# Covering an acidic, aromatic helical face: a minibinder against a DUF47 family protein

## The surface to be covered

The target is a DUF47 family protein from Candidatus Bathyarchaeota archaeon, and the sequence shown may be one domain of it. The binder covers a face built mostly from target helices, with a short loop at one edge. This face mixes acidic side chains, a few lysines and an arginine with exposed tyrosines and aliphatic residues, so it offers both charge and grease.

Target sequence: MLDHGEFNYEKFRRSIFRLSHRLKVEQIRLEQTINEMKVYLRELYDKCESAFKFGQPLRAKMYADESVKVEELVRQLLHVQLIIERVLIRLETLKEAGKILSLLSPISEALKYAGAIISGVIPEASKRIDKMLSDIEPLLNITTNAIDKSETERILEEAKAAVEERIRTILPEPPKELYKLLEETG

Starting binder: MARRRSSAGRVRGIRLIRRVRKKLASDPGLSPEVVDAVYDLALDRFLNGDERAEEFLERFLAA

Structure prediction before any mutation:
């Protein structure tokens, strides 16, 4: 039993474990949503190609325009997922409470950023992130260190850099006709 | 002017349209050809509709 007058080590470990668990559950939810968008995107591509092939260019354009919007949704969802991934790596790699505690402010700021992105896409996911942040707020009040903005920036930059590579890996290839349809101006 | 669909509204709508397809495909009284035709009409209305397109899909699922 750890007996520190101003710091309850066991309560801290439970709070970090709970945060990590909730973030992993959120990753699963995001992956499921991304998969739903991918299935829909593939359907749009198929319908776009078919409409173009059968001489229905206005319908083909409709499917193409929607597919661009769906691609943007997937990009936003992946951005949030990757921020959560970079946060989880930090939480699970560090063994020392002092090092984890020093990262809580940068992690909190990164998760606030993720919450802002997802609030316009999946409001309920944003609310779950807010709950997580509220639950760790007492731990943030223990720290006297200034926010390490450089670590926040590293978390966010790592996630942003990974989005483009992940997009190329997971999205279906659009039909050639889609590029031609998107070049047309209204 | 046509109303724009928000990102959150698009996610909700996509989930609804996928549920519509599932409901139609599970109806033993509908041939696959009818399922496809009804689904295509619902999808086209959803893609061309305003915010009421989501409401239309919700009523369809409730029936």
């Amino acid at each position: 039993m750890l007996d520190h007058g101003e710091f309850n080590y066991e309560k801290f470990r439970r709070s970090i474990f709970r945060l990590s668990h909730r973030l992993k559950v959120e990753q699963i939810r995001l992956e499921q949503t991304i998969n739903e968008m991918k299935v829909y995107l593939r359907e749009l591509y198929d319908k776009c190609e078919s409409a173009f092939k059968f001489g229905q260019p206005l319908r083909a354009k409709m499917y193409a325009d929607e597919s661009v919007k769906v691609e943007e949704l997937v990009r936003q969802l992946l951005h949030v997922q990757l921020i959560i991934e970079r946060v989880l790596i930090r939480l699970e790699t560090l063994k020392e409470a002092g090092k984890i505690l020093s990262l809580l402010s940068p992690i909190s700021e990164a998760l606030k950023y993720a919450g802002a992105i997802i609030s316009g896409v999946i409001p309920e996911a944003s609310k779950r992130i807010d709950k997580m942040l509220s639950d760790i707020e007492p731990l943030l009040n223990i720290t006297t260190n200034a926010i390490d903005k450089s670590e926040t920036e590293r978390i966010l930059e790592e996630a942003k850099a990974a989005v483009e590579e992940r997009i190329r890996t997971i999205l279906p290839e659009p039909p050639k006709e889609l590029y031609k349809l998107l070049e047309e101006t209204g | 002017m046509a109303r724009r669909r928000s990102s959150a509204g698009r996610v909700r709508g996509i989930r609804l349209i996928r549920r519509v397809r599932k409901k139609l495909a599970s109806d033993p009284g509908l041939s696959p050809e009818v399922v496809d035709a009804v689904y295509d009409l619902a999808l086209d209305r959803f893609l061309n509709g305003d915010e009421r397109a989501e409401e239309f899909l919700e009523r369809f699922l409730a029936a």

Every structure here is modelled, and every change in binding is a prediction rather than a measurement.

On the target, Glu36, Glu43 and Glu66 supply negative charge, while Lys47, Arg59 and Lys69 supply positive charge. Met37, Tyr40, Leu73 and Val121 offer greasy or aromatic surface, and Gly120 to Pro123 form the edge near the loop.

The binder lays two helices across this face. On helix 1, Ala8 makes a backbone-to-backbone hydrogen bond with target Gly120, Arg10 pairs with Glu66, Arg15 and Arg18 pair with Glu36, and Arg21 pairs with Glu43. Ile14 and Ile17 rest against Tyr40. On helix 2, Tyr39 meets Glu43, Asp40 pairs with Lys47, Asp44 pairs with Arg59, and Leu43 and Leu47 fill greasy spots between them.

Each variant below is compared with the parent, the best design so far. A variant becomes the new parent only if it is expected to bind better.

## The Thr33 and Glu36 side of helix 1

What happens with arginine in place of Lys22, on binder helix 1?

The change is expected to make almost no difference, and the parent stays. Lys22 has no lasting contact with the target in this parent, and neither does the arginine. Both side chains are long and positively charged, so the swap probably alters little that the target can sense.

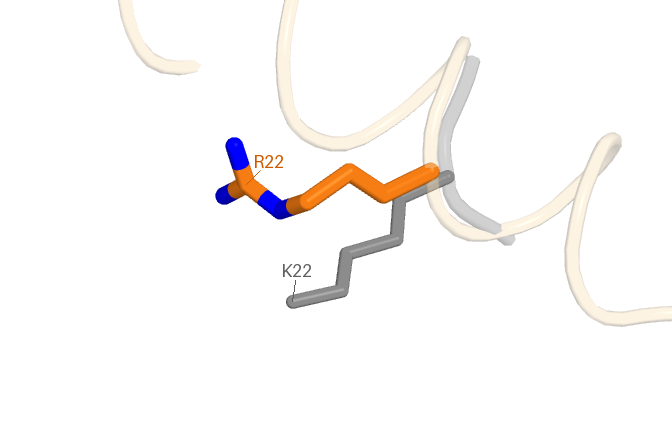
Arginine in place of Lys22 on the binder, with no target residue close enough to be drawn. Only one of the repeated predictions is pictured each time, with dashes for its possible hydrogen bonds; the text counts only contacts that most of the models share.

Arg15 reaches target Thr33 through a hydrogen bond and Glu36 through a salt bridge. Can threonine in place of Arg15 do the job?

This variant is expected to hurt badly, so the parent is kept. Threonine still forms a hydrogen bond to Glu36, but the salt bridge and the link to Thr33 are gone. Nearby, Arg18 gives up its salt bridge with Glu36 and takes one with Glu43, while Asp44 on helix 2 loses its hydrogen bond to Tyr63. A likely reason is size: threonine is too short to replace the contact that arginine made.

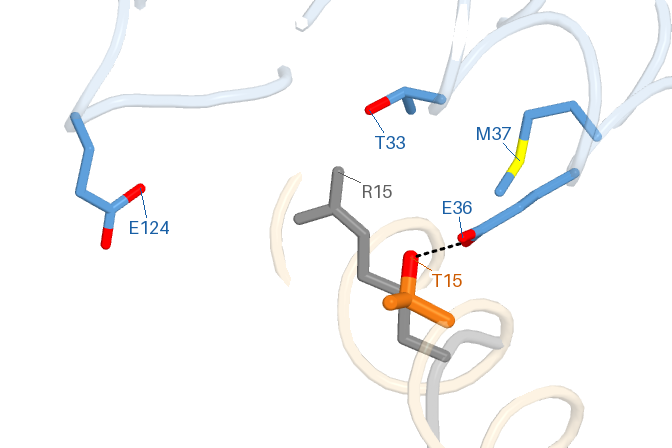
Threonine in place of Arg15, with target residues Thr33, Glu36, Met37 and Glu124.

What about leucine in place of Arg15, which also gives up the charge but keeps more bulk?

Here the change is expected to help, and this variant becomes the parent. Leu15 lies against both Thr33 and Glu36, trading polar bonds for close packing. Around it, Val11 now meets Met37, and Arg18 packs on Val39 and Tyr40 of the target, although Ser7 loses its contact with Val121. The gain may come from a greasy side chain large enough to cover this spot, which threonine is not.

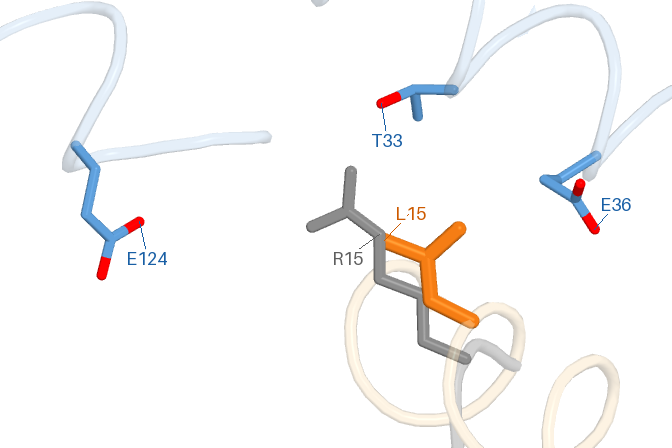
Leucine in place of Arg15, with target residues Thr33, Glu36 and Glu124.

## The Gly120 loop, Glu66 and Tyr40

Two changes come together next: proline in place of Ala8, at the start of helix 1, and arginine in place of Tyr39, on helix 2. How does the pair fare?

Together they are expected to hurt badly, and the parent carries on. Ala8 had its backbone hydrogen bond with Gly120 and rested on Val121 and Pro123; Tyr39 had a hydrogen bond to Glu43 and packed against it. Neither new side chain can be placed reliably in the model, so the contacts cannot say how the damage arises. Proline lacks the backbone N–H of other residues, which may cost the bond to Gly120, but this variant cannot divide the blame between its two changes.

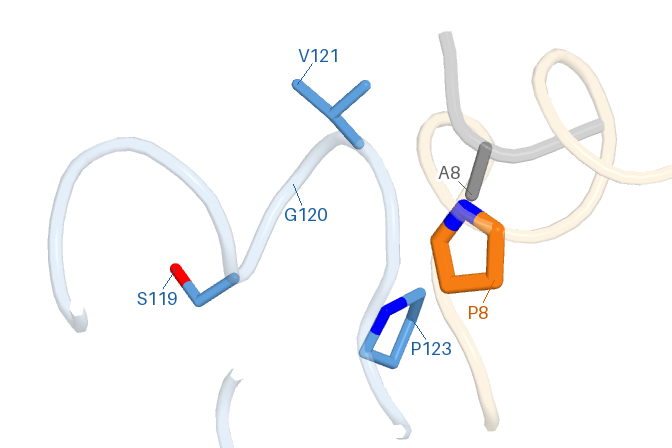
Proline in place of Ala8, laid onto the earlier design's pose, with target residues Ser119, Gly120, Val121 and Pro123.

Arg10 sits between opposite charges on the target: it pairs with Glu66 but also lies near Lys69. Would glutamate in place of Arg10 be a better match?

It is expected to hurt badly, and the parent is unchanged. Glu10 does form a salt bridge with Lys69, but the pairing with Glu66 and the packing on Lys69 and Leu73 disappear. The binder also shifts on the target, and Arg18 loses its packing on Glu36. Reversing the charge probably swaps one attraction for another while setting a negative group near Glu66.

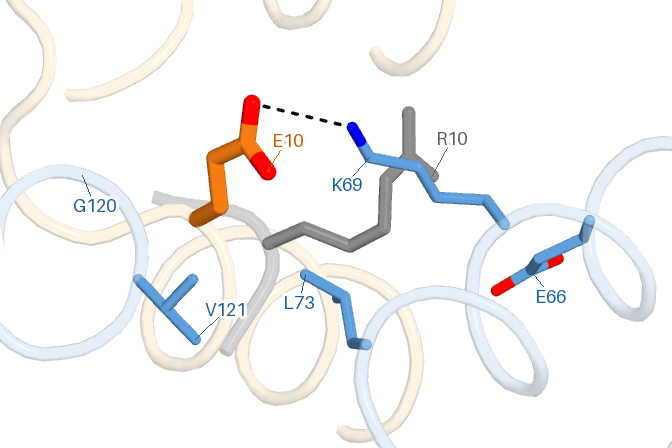
Glutamate in place of Arg10, with target residues Glu66, Lys69, Leu73, Gly120 and Val121.

The next variant has asparagine in place of Arg4, in the loop before helix 1, and phenylalanine in place of Gly13, within that helix. What does this pair do?

The pair is expected to help, and it becomes the parent. Position 4 has no lasting contact with the target before or after. Gly13 had none either, but Phe13 packs on Tyr40. Tyr39 also gains packing on Lys47, while Ala8 lets go of Val121 and Val11 of Leu73. An aromatic ring meeting Tyr40 is a plausible source of the gain, though the two changes are not separated here.

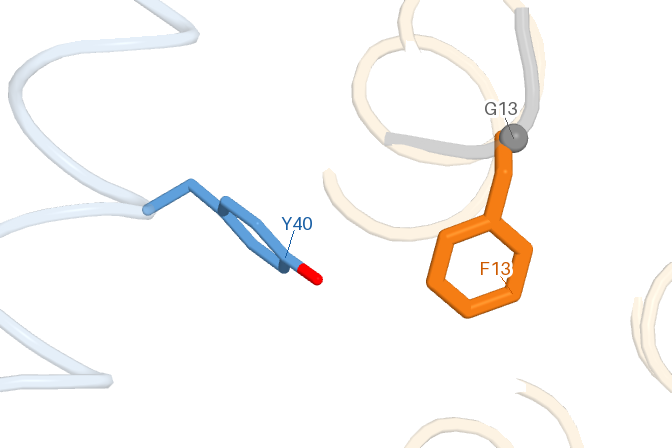
Phenylalanine in place of Gly13, with target residue Tyr40.

## Leu43, Tyr39 and their neighbors

Leu43 on helix 2 packs against target Tyr40, Leu44 and Lys47. Is there room for tyrosine in place of Leu43?

The change is expected to hurt badly, so the parent holds. The model finds no dependable position for the new side chain, and no contact can be credited to it. Tyrosine is larger than leucine and carries a polar hydroxyl, so it may simply not fit where leucine did.

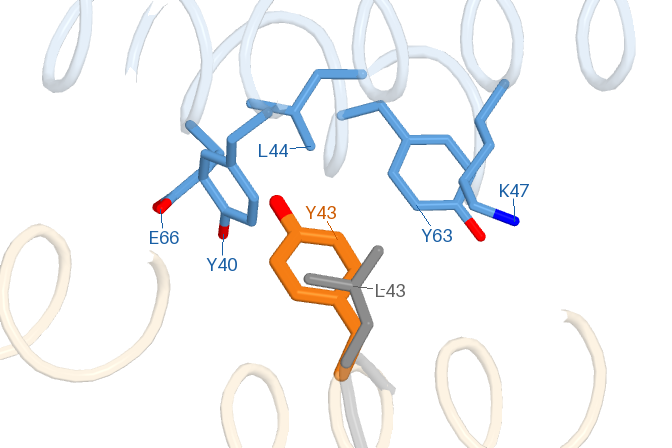
Tyrosine in place of Leu43, laid onto the earlier design's pose, with target residues Tyr40, Leu44, Lys47, Tyr63 and Glu66.

Now proline in place of Ala8 returns with a different partner, serine in place of Leu15. Does the new company matter?

This variant too is expected to hurt badly, and the parent remains. Pro8 touches Gly120, Val121 and Pro123, but the backbone hydrogen bond with Gly120 is gone. Ser15 makes a hydrogen bond to Glu36 in place of leucine's packing on Thr33 and Glu36. Further along helix 1, Ile17 leaves Tyr40, and both Arg18 and Lys22 lose salt bridges with Glu36. Serine is small and polar, so it probably covers this patch poorly, but the share owed to each change stays unknown.

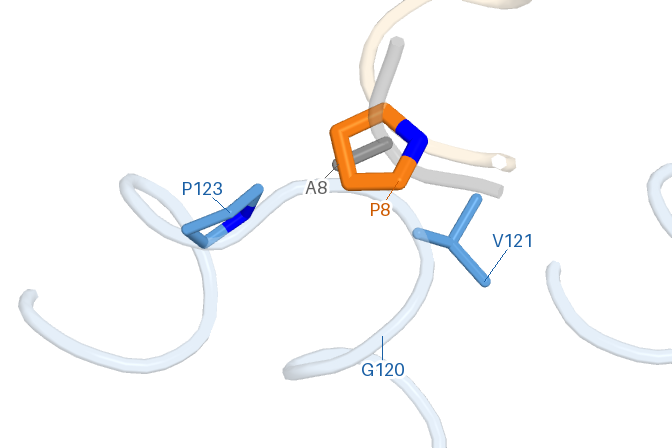
Proline in place of Ala8, with target residues Gly120, Val121 and Pro123.

What does arginine in place of Tyr39 do with no other change beside it?

It is expected to hurt badly even alone, and the parent is retained. Tyr39 has a hydrogen bond to Glu43 and packs on both Glu43 and Lys47; the arginine has no trustworthy placement. A positive charge might suit Glu43, but it would also sit near Lys47, and the flat aromatic ring is lost. That may be why the exchange is a poor one.

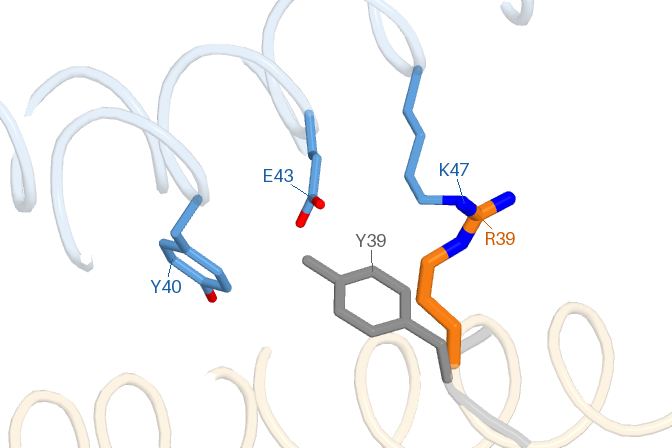
Arginine in place of Tyr39, laid onto the earlier design's pose, with target residues Tyr40, Glu43 and Lys47.

If tyrosine is too large for position 43, how about isoleucine in place of Leu43, which is nearly the same size and just as greasy?

Again the variant is expected to hurt badly, and the parent stays put. Ile43 keeps no lasting contact with the target, where leucine had three partners. Arg21 also loses its salt bridge with Glu43, and Tyr39 its packing on Lys47. Since greasiness is unchanged, the different branching of the side chain is the likely culprit.

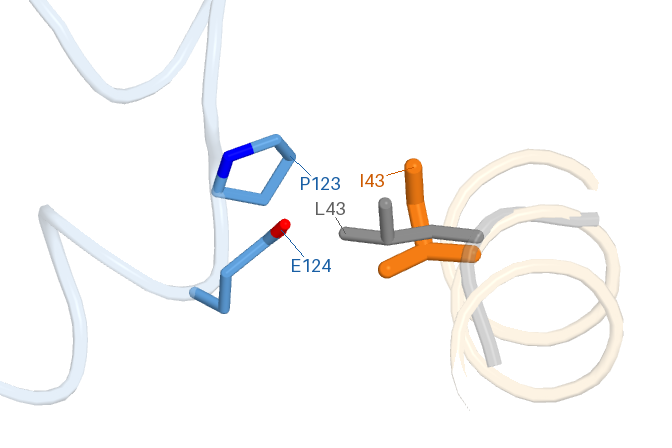
Isoleucine in place of Leu43, with the old binder laid onto the new pose and target residues Pro123 and Glu124.

## Tyr40 and the edge near Gly120

Phe13 now rests on target Tyr40. Could tyrosine in place of Phe13 keep the ring and add a hydroxyl?

The answer is expected to be a large loss, so the parent keeps its phenylalanine. The new side chain cannot be placed with confidence, so the contacts offer little explanation. The only chemical difference is the hydroxyl, and its added bulk and polarity may be unwelcome here.

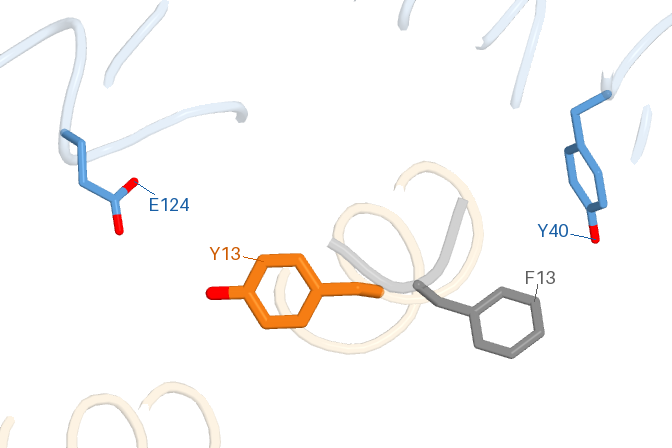
Tyrosine in place of Phe13, with target residues Tyr40 and Glu124.

Then is greasiness alone enough, with leucine in place of Phe13?

This change is also expected to hurt badly, and the parent is not replaced. Leu13 has no lasting contact with the target. Ala8 regains Val121 and Val11 regains Leu73, but Ile17 loses Tyr40 and Arg10 loses its packing on Glu66. Leucine lacks an aromatic ring, which probably leaves Tyr40 less well covered.

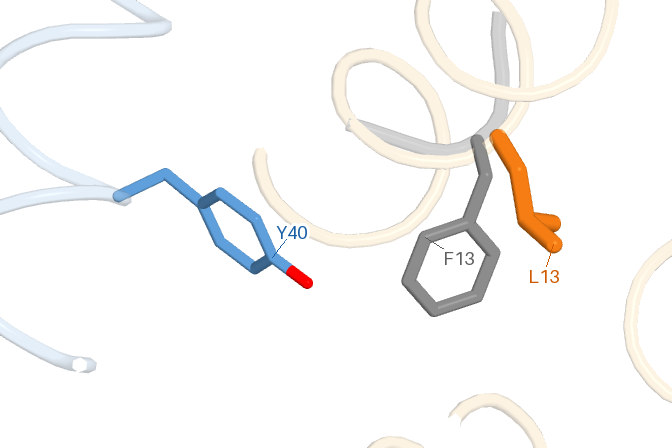
Leucine in place of Phe13, with target residue Tyr40.

Proline in place of Ala8 appears once more, now with leucine in place of Asn48 on helix 2, a residue that only brushes target Met62. What is the result?

The pair is expected to hurt badly, and the parent is untouched. Neither new side chain has a reliable position in the model. Losing the backbone bond to Gly120 may again play a part, but the leucine's own effect cannot be told apart from the proline's.

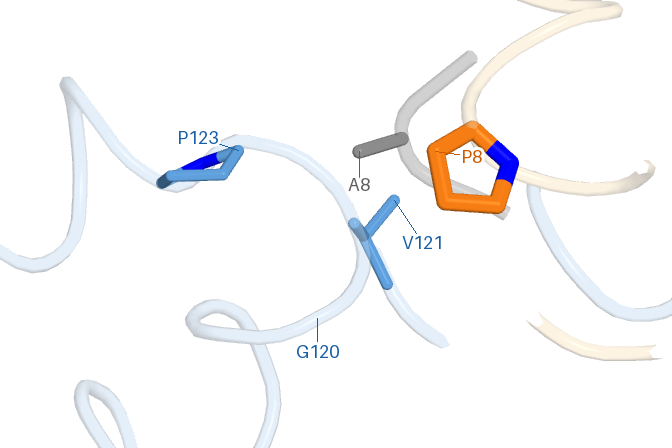
Proline in place of Ala8, laid onto the earlier design's pose, with target residues Gly120, Val121 and Pro123.

One residue earlier, Ser7 has only light contact with Leu73, Gly120 and Val121. Does proline in place of Ser7 matter at such a loose spot?

It is expected to hurt badly, and the parent survives. Pro7 touches the same three residues just as lightly, so its own contacts do not explain the result. The losses lie farther along helix 1, where Ile17 leaves Tyr40 and Arg21 loses its salt bridge with Glu43. Proline's rigid backbone may disturb how the helix sits.

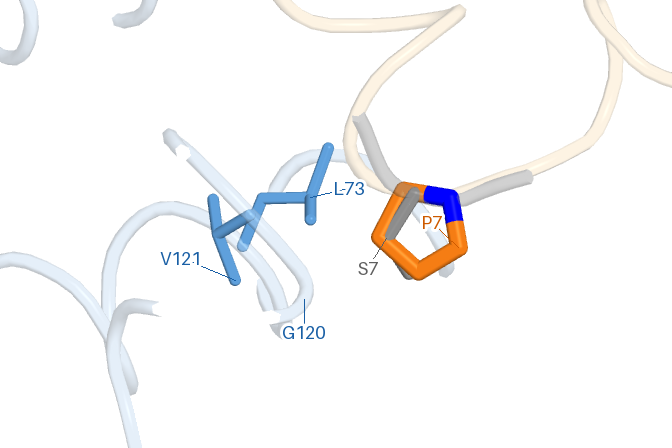
Proline in place of Ser7, with target residues Leu73, Gly120 and Val121.

What if helix 1 takes alanine in place of Val11 and arginine in place of Lys22 together?

The pair is expected to leave binding about the same, so the parent does not change. Val11 packs on Met37, whereas Ala11 only grazes Met37, Leu73 and Val121. Ala8 picks up Val121. At position 22, lysine in this parent has a salt bridge with Glu36, and arginine keeps it. The preserved charge and the small size of the valine-to-alanine trim may explain the level result.

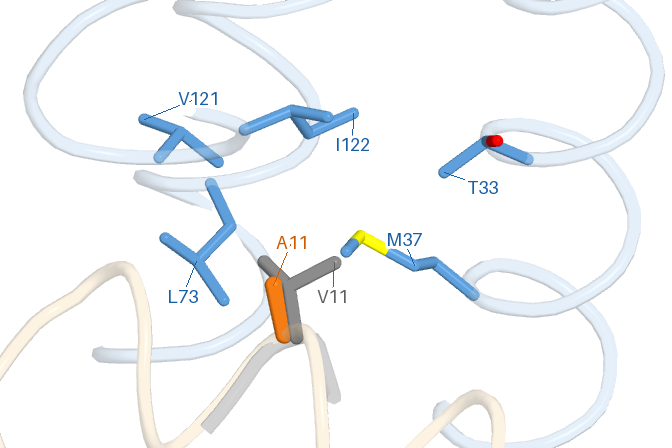
Alanine in place of Val11, with target residues Thr33, Met37, Leu73, Val121 and Ile122.

And threonine in place of Phe13, which is both small and polar?

This variant is expected to hurt badly, and the parent stands. Thr13 makes no lasting contact, Ile17 loses Tyr40 and Val11 loses Met37, although Val11 regains Leu73 and Ala8 regains Val121. Threonine has neither the size nor the ring to cover Tyr40 as phenylalanine does.

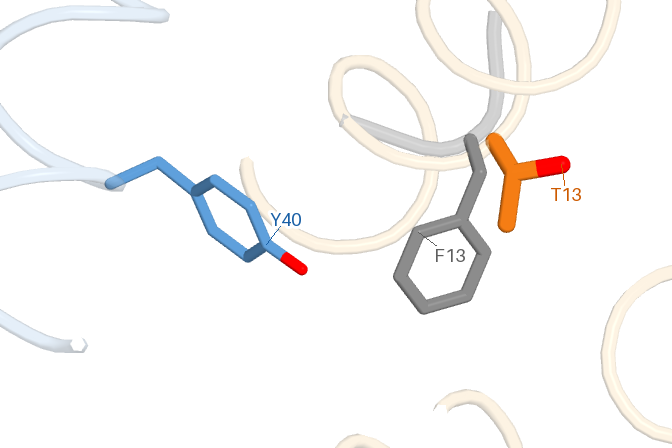
Threonine in place of Phe13, with target residue Tyr40.

## What this target wants from a binder

The best design overall carries asparagine at position 4, phenylalanine at 13 and leucine at 15, and it is expected to bind far better than the starting binder.

Final binder: MARNRSSAGRVRFILLIRRVRKKLASDPGLSPEVVDAVYDLALDRFLNGDERAEEFLERFLAA

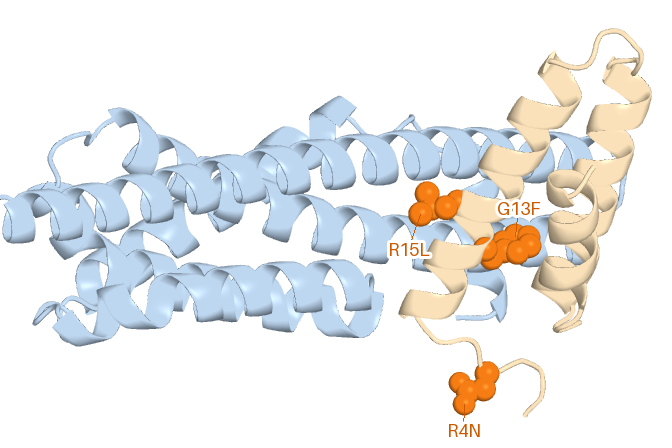
The whole final complex, with the target in pale blue, the binder in pale orange and the side chains that differ from the start as orange spheres.

The predictions favor a binder that covers Tyr40 with an aromatic side chain. At position 13, phenylalanine is preferred to tyrosine, leucine and threonine; its advantage over the original glycine is likely but was only seen alongside the change at position 4. Position 15 wants a greasy side chain with some length against Thr33 and Glu36: leucine is favored over arginine, and arginine over threonine. Serine there also appears in a poor variant, but only together with a proline.

On helix 2, leucine at position 43 looks demanding, since both a larger and a differently branched replacement are expected to hurt. Tyrosine at 39 is favored over arginine beside Glu43 and Lys47. On helix 1, a positive charge at position 10 suits Glu66 better than a negative one. Position 22 accepts lysine or arginine alike, and position 11 seems to tolerate trimming to alanine.

Near Gly120, the safer course is to avoid proline. At position 7 it is expected to hurt by itself; at position 8 every variant containing it fares badly, but always with a second change, so that lesson is probable rather than settled.